# Mutating a minibinder against a putative GCN5-like N-acetyltransferase

The target was a putative GCN5-like N-acetyltransferase from Pseudomonadota.

Target sequence: MTPDCRYEWFDTPEQWRTCYELMRVLRPQLSDTDDFVQRVQRQAEQGYRLLAARSAGEVVGLAGCRLQENLLHGRFFYVDDLVTREDVRSQGIGERLLHEVRAQARRLGCVNLVLDTALGNARGQRFYYRQGLLGLGMHFREAL

Starting binder sequence: MEGMEERRKQIEKMSLSELRDALRNAERFYRRNKRMYEEEGEGEEKDLEELQLLIRLLREQIRKREAEQ

Structure prediction before any mutation:
Amino acid sequence: MTPDCRYEWFDTPEQWRTCYELMRVLRPQLSDTDDFVQRVQRQAEQGYRLLAARSAGEVVGLAGCRLQENLLHGRFFYVDDLVTREDVRSQGIGERLLHEVRAQARRLGCVNLVLDTALGNARGQRFYYRQGLLGLGMHFREAL
Amino acid sequence: MEGMEERRKQIEKMSLSELRDALRNAERFYRRNKRMYEEEGEGEEKDLEELQLLIRLLREQIRKREAEQ
Repeated sequence: MTPDCRYEWFDTPEQWRTCYELMRVLRPQLSDTDDFVQRVQRQAEQGYRLLAARSAGEVVGLAGCRLQENLLHGRFFYVDDLVTREDVRSQGIGERLLHEVRAQARRLGCVNLVLDTALGNARGQRFYYRQGLLGLGMHFREAL
Repeated sequence: MEGMEERRKQIEKMSLSELRDALRNAERFYRRNKRMYEEEGEGEEKDLEELQLLIRLLREQIRKREAEQ
């Protein structure tokens, strides 16, 4: 329930470990908790930050973000990962996570908030439009 | 209300090229969502209404920029 949730940036391996079971729902390629924590540690050294929503001591939402800068977007916050636990979906947790991400991005001097989602992810795209984001381009990928 | 004002501010700062891209994407997504809602019961009517509002705002801003040319 949104009024009972706490939103906190997790900064230690011990905190990150508590996020694995929910993050693996979004990222099923993660093999185990130790692998997850090691990946987060490497990304944190390059600006990755992990925001957690907790309710009754349990992690019920996550937003993984990366501070970046490039010529196209300037200084920006990129949302890599956004997931809420299925049983509490539609309780405003995703909206609040994104609100906190925006607040952090502004504190860090970001001029843009950027993310990508799959073309087939209609539910996610509806959510992002409701949050005021605009679709401006396409994501292309080649396996190497 | 605040979300609507912030959206207007974002649109007002966009280049004409960005506005046209945003419009194309919003129109395509509107058509897909309308089909999903009417044919599959997927999604909500309020999302269609929000997309229609966005499309109107984008079209209005584009017309203003073109008139300034």

All structures and binding outcomes here were predicted by computation, and none was measured in an experiment.

## 1. D21Y

For D21Y, predicted binding to the target was lower. In the binder's second helix, D21 had only grazed target G135 and L136, and the tyrosine grazed G135 alone. The ring found no new packing, though such faint contacts hardly explained the loss. The starting design remained the incumbent.

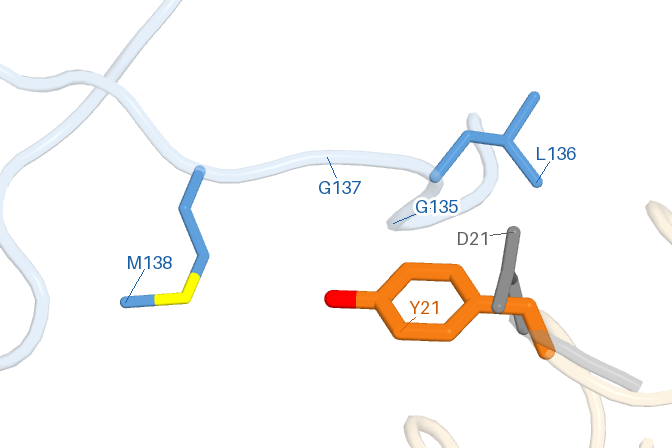
D21Y near target G135 and L136, with the old side chain in gray, the new one in orange and target residues in blue. Only one of the repeated predictions is pictured each time, with dashes for its possible hydrogen bonds; a bond that most other predictions lack is treated as absent in the text.

## 2. F29S and L54M

Owing to F29S and L54M, the modelled complex weakened. Binder F29, in helix 2, had rested against target A122, Q125, R126 and Y129. Serine kept Y129 and hydrogen-bonded to Q125, while binder M54 in helix 3 traded target Y129 for G132. New hydrogen bonds, here and elsewhere, apparently could not replace the lost packing, although either mutation could have been responsible.

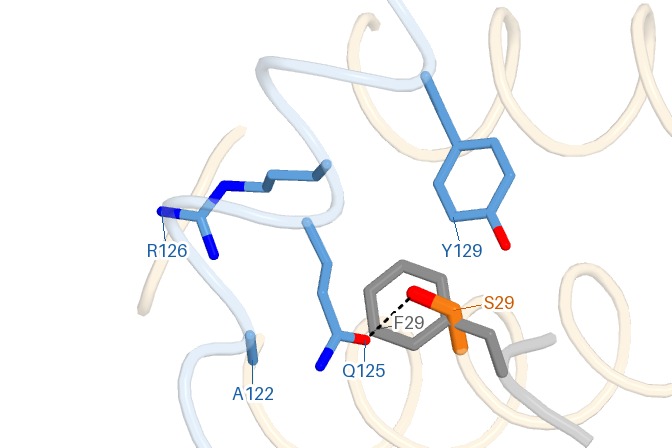
F29S beside target A122, Q125, R126 and Y129.

## 3. F29W, R32P and L51E

The sequence containing F29W, R32P and L51E was predicted to bind far more loosely. The binder could not be placed reliably, so its new contacts were unknown. Proline may have disrupted helix 2 where arginine had bonded to the backbone of target L119 and G120. A larger ring and a new charge may also have suited the surface around target Y129 poorly.

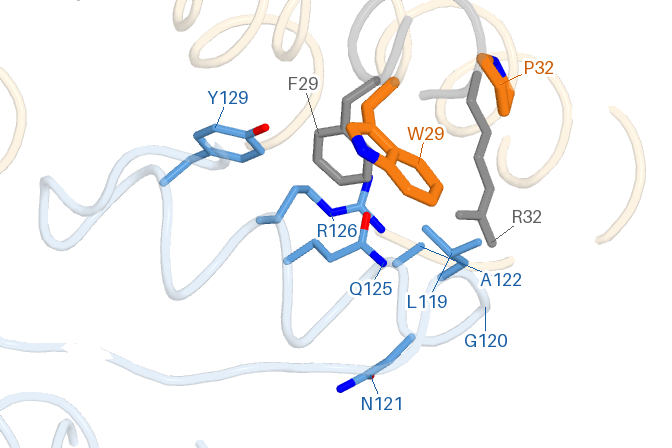
F29W and R32P, shown with target L119, G120, A122 and Y129.

## 4. D47E

For the D47E variant, the interface was predicted to bind worse. Both acids, in binder helix 3, lay against target R126 and formed salt bridges with R126 and R130, so the contacts offered no explanation. Glutamate's extra flexibility may have made the same bridges costlier to hold.

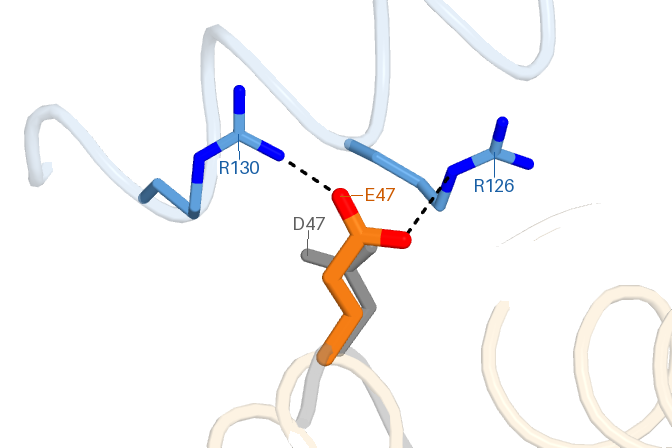
D47E beside target R126 and R130.

## 5. F29E, G43Q and D47H

With F29E, G43Q and D47H, computed binding was much lower. Of the phenylalanine's partners, binder E29 kept only target Y129. Binder H47 still touched target R126 and R130 but bridged neither, and Q43, in a binder loop, made no lasting contact. Losing the aromatic packing and the salt bridges together probably accounted for the large drop.

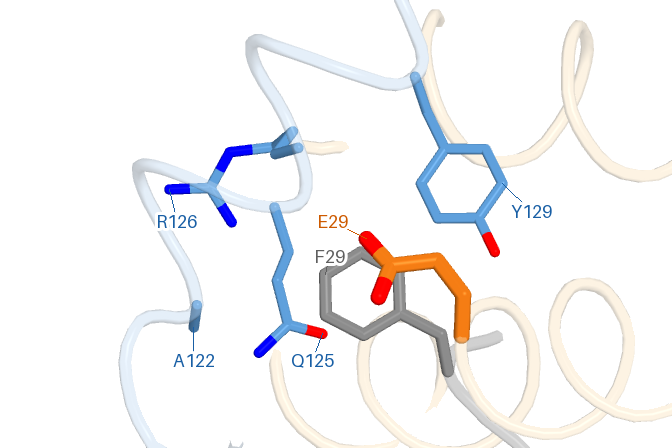
F29E with target A122, Q125, R126 and Y129.

## 6. E6W, D21I and A22L

With E6W, D21I and A22L, the predicted complex weakened sharply. Binder W6 lost glutamate's faint contact with target R106, and binder I21 only brushed target L136. In helix 2, L22 pressed against target L134, G135 and L136, while binder N25 lost its packing against G135. Leucine may have crowded a close approach, but it was never tested alone.

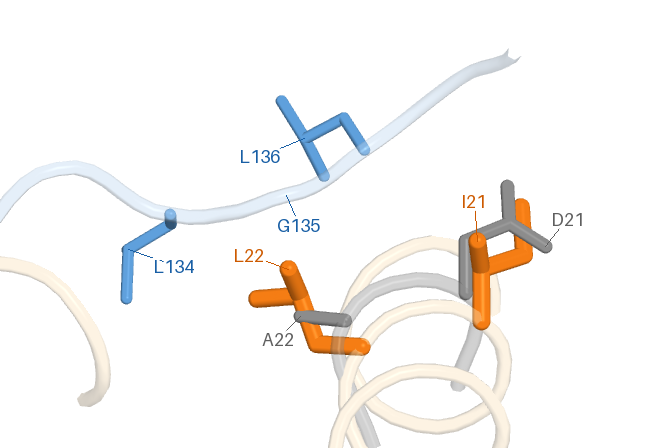
A22L and D21I beside target L134, G135 and L136.

## 7. E6Q and L51V

The design carrying E6Q and L51V bound more loosely in the prediction. Neither new side chain held a steady contact. Binder L51, in helix 3, had leaned on target Y129, and valine was probably too short to do so. Binder F29 also lost target A122. The starting design was still the incumbent.

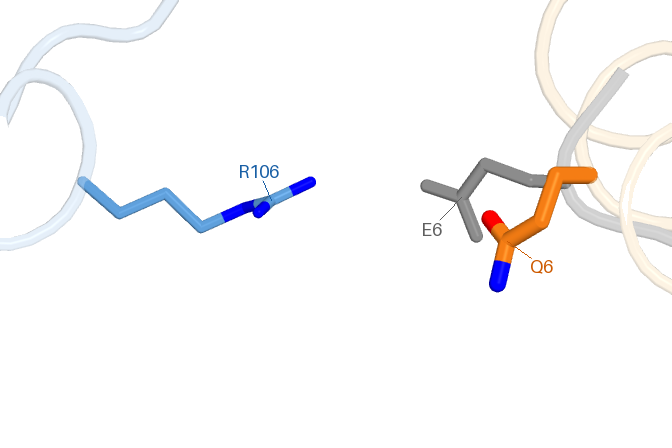
E6Q, shown with target R106.

## 8. E42D

For the E42D variant, the modelled interface bound better, and this design became the incumbent. From the loop between binder helices 2 and 3, glutamate had formed a salt bridge with target R126, whereas aspartate bridged both R123 and R126. Binder R32 gained packing against target A122, while binder N33 lost its packing against target R126. The shorter acid seemed to position its charge better, the reverse of the preference at binder position 47.

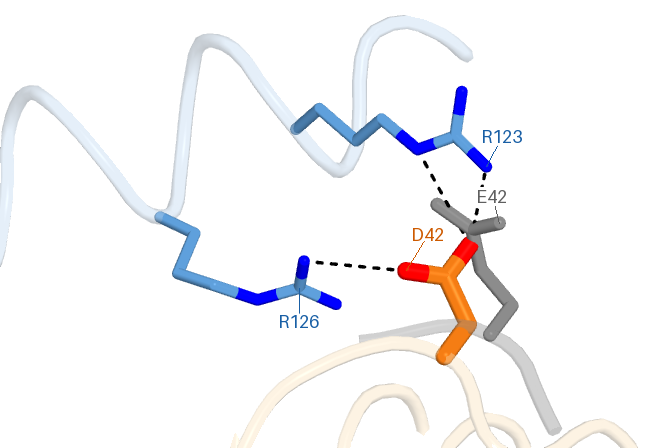
E42D beside target R123 and R126.

## 9. E6R, M36L and E50N

For E6R, M36L and E50N together, predicted binding was higher, and all three were carried forward. In helix 1, E6 had lacked a steady partner, but R6 hydrogen-bonded to the backbone and side chain of target Q131. It also lay against target R102, despite their like charges. Binder L36 touched target A122 more lightly than methionine had, and binder N50 skimmed target Y129 and R130.

The salt bridges from binder D42 to target R123 and from binder D47 to target R126 disappeared. The new hydrogen bonds plausibly outweighed those losses, but the gain could be assigned only to the three mutations as a group.

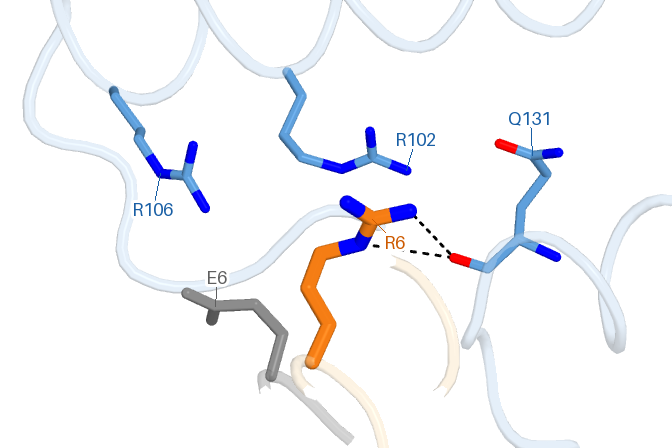
E6R with target R102, R106 and Q131.

## 10. Q10Y and A22H

Owing to Q10Y and A22H, the computed complex became far weaker. In binder helix 1, tyrosine kept glutamine's contact with target L134 but lost its hydrogen bond to the G132 backbone. Binder H22 met target L134 and L136, while binder M14, N25 and F29 each lost packing. As with A22L, added bulk at position 22 may have displaced its neighbours, though the missing hydrogen bond could also have mattered.

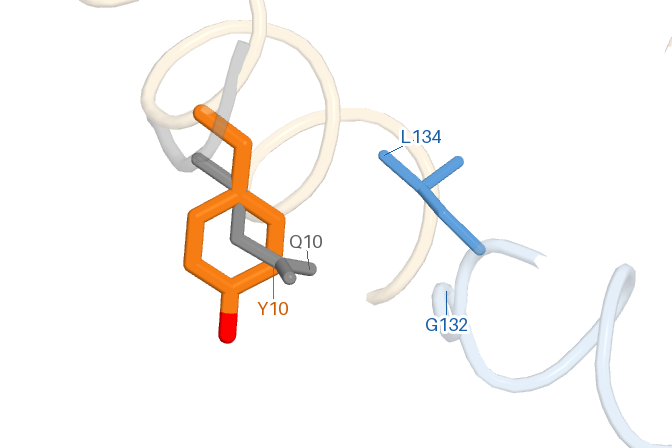
Q10Y beside target G132 and L134.

## 11. R7A and E45K

The sequence containing R7A and E45K was predicted to bind more tightly and became the incumbent. In helix 1, R7 had rested on target L134, whereas alanine only brushed G132 and L134. Binder position 45, in helix 3, had no stable contact before or after. Binder R6 gained hydrogen bonding to target Q131, so trimming its neighbour may have helped it settle, although an indirect effect of E45K remained possible.

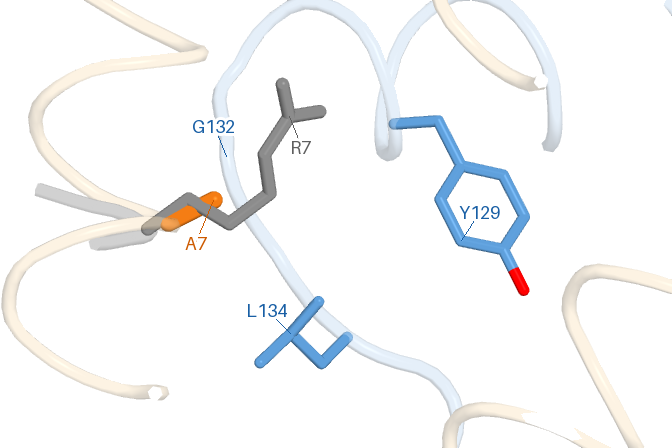
R7A near target Y129, G132 and L134.

## 12. A26Q

For the A26Q variant, the interface was predicted to bind much worse. The alanine in binder helix 2 had scarcely reached target Y129, and glutamine packed against it. Binder D47 regained its bridge to target R126, but binder L54 lost target L134. This single mutation suggested that alanine was useful for the room it left, and that added contact could come at the expense of overall fit.

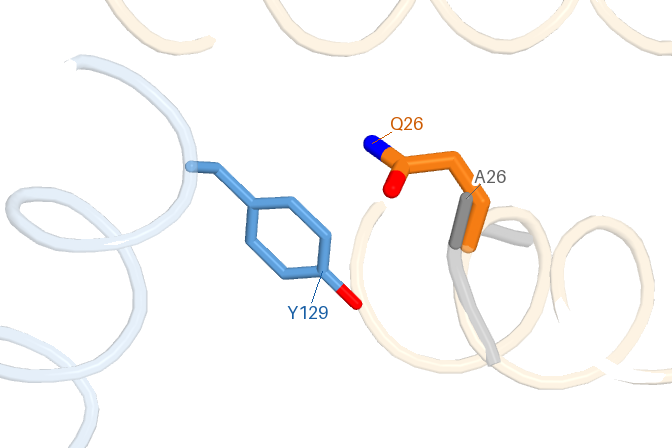
A26Q beside target Y129.

## 13. R6Y, L36Q and D47G

For R6Y, L36Q and D47G, modelled binding was far lower. Binder Y6 stayed against target R102 but made no hydrogen bonds to Q131, and binder G47 could not bridge to target R130. Binder Q10 and R32 also lost bonds to the target backbone. New packing, including binder Q36 against target R126, seemed a poor exchange for these polar links, and glycine may also have destabilized helix 3.

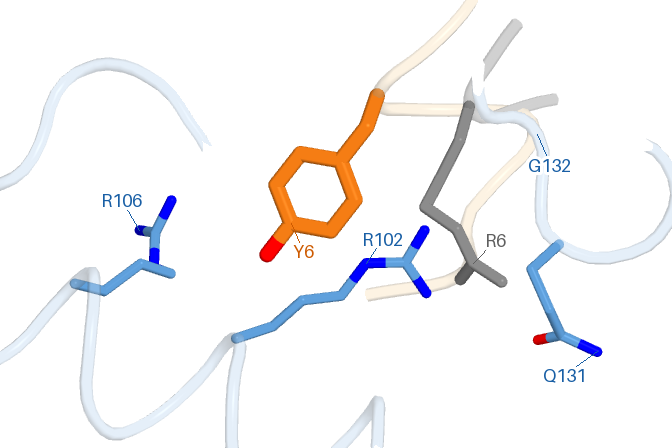
R6Y with target R102, R106, Q131 and G132.

## 14. M1F, A7R and R32E

With M1F, A7R and R32E, the predicted complex weakened. Binder F1 found no steady partner. Restoring binder R7 recovered packing against target L134, while binder R6 lost a hydrogen bond to target Q131, mirroring design 11. Binder E32 gave up arginine's bonds to the backbone of target L119 and G120, presumably because a carboxylate cannot donate hydrogen bonds to carbonyls. Either loss could have contributed.

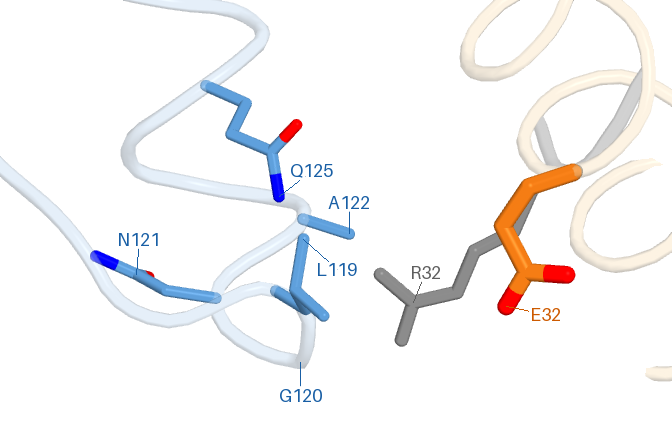
R32E, shown with target L119, G120 and A122.

## 15. M4Y, N33E and N50W

The design with M4Y, N33E and N50W was expected to hold the target more loosely. Binder Y4 made no lasting contact. Binder E33 turned a hydrogen bond with target R126 into a salt bridge, and binder W50 lay against target Y129 and bonded to its backbone. However, binder F29, R32 and D47 each lost packing, suggesting that the new interactions disturbed better ones.

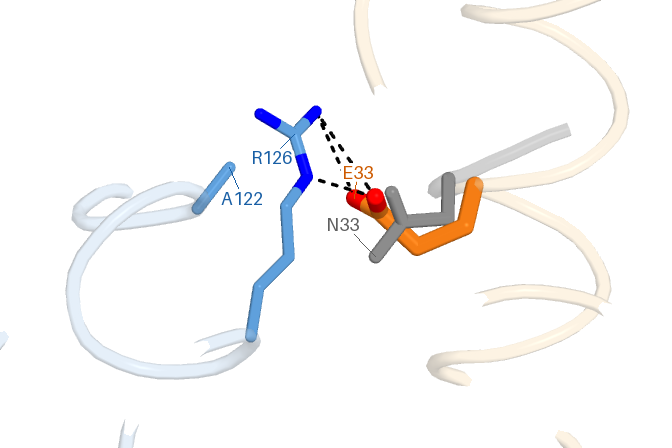
N33E beside target A122 and R126.

## 16. R28K

For the R28K variant, the modelled interface bound about as well as before, and the incumbent was kept. Neither side chain at this helix 2 position engaged the target steadily. Exchanging one positive residue for another probably left little for the interface to register.

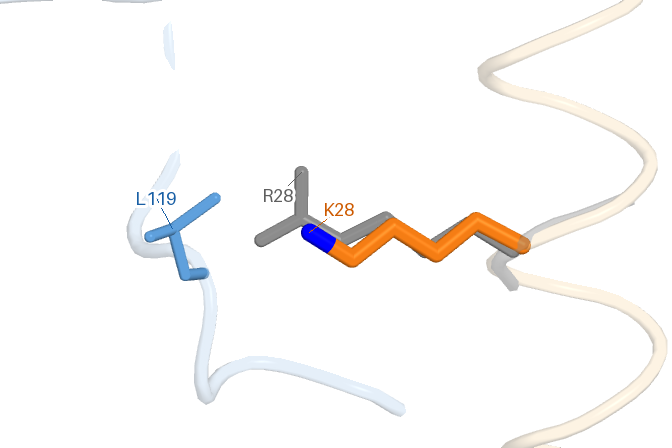
R28K, shown with target L119.

## 17. D42A

For D42A, predicted binding was lower. The aspartate in the binder loop had formed a salt bridge with target R126, which alanine merely grazed. Together with E42D, this suggested that the position needed a well-placed negative charge and that shortness alone was insufficient.

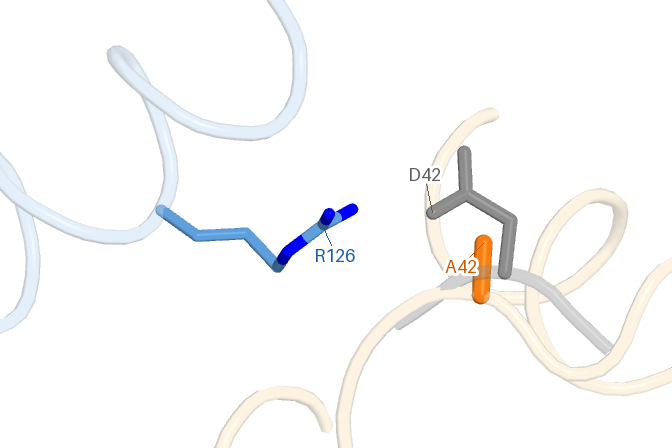
D42A beside target R126.

## 18. G3E, R32Q and N33A

Owing to G3E, R32Q and N33A, the computed complex weakened. Binder E3, in helix 1, reached target R130 and Q131 but approached the like charge of target E95. Binder Q32 touched target A122 in place of bonding to the L119 and G120 backbone, and binder A33 lost hold of target R126. Binder D42 regained its bridge to target R123, but the lost hydrogen bonds probably counted for more.

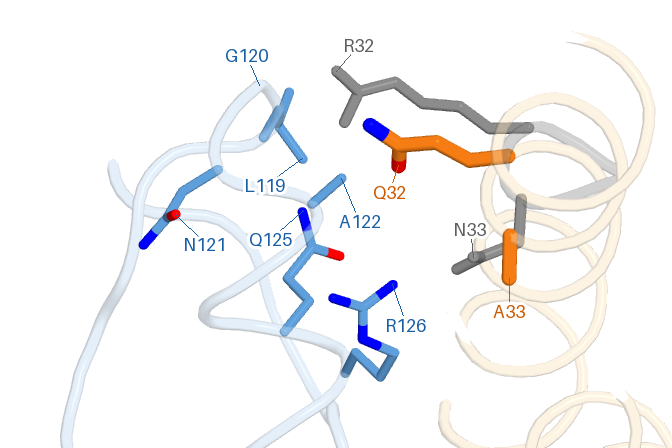
R32Q and N33A with target L119, G120, A122 and R126.

## The best design and what the target wanted

The best was design 11, which carried E6R, R7A, M36L, E42D, E45K and E50N. It was predicted to bind far better than the start, with a confidently modelled interface.

Final binder sequence: MEGMERARKQIEKMSLSELRDALRNAERFYRRNKRLYEEEGDGEKKDLENLQLLIRLLREQIRKREAEQ

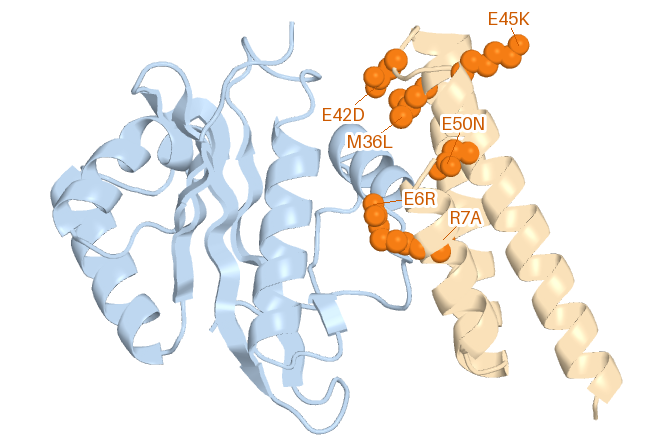
The whole final complex, with the target in pale blue, the binder in pale orange and side chains that differ from the start as orange spheres.

The predictions favored a hydrophobic centre, with binder F29 spread across target A122, Q125, R126 and Y129, and binder M14, L51 and L54 together covering target Y129 and L134. Beside it, they favored aspartates at binder positions 42 and 47, facing target R126 and R130. In single mutations, aspartate outperformed glutamate at both.

The favored design also used hydrogen-bonding side chains, largely directed at the target's backbone. Binder R6 paired with target Q131, Q10 with target G132, N25 with target G135, R32 with target L119 and G120, and N33 with the side chain of target R126.

The predictions argued against enlarging binder A26 or removing the charge of D42. Less certainly, because the mutations came in groups, they disfavored bulk at binder position 22 and replacement of binder F29 or R32. Extra contacts were often a poor bargain when they displaced existing packing or hydrogen bonds.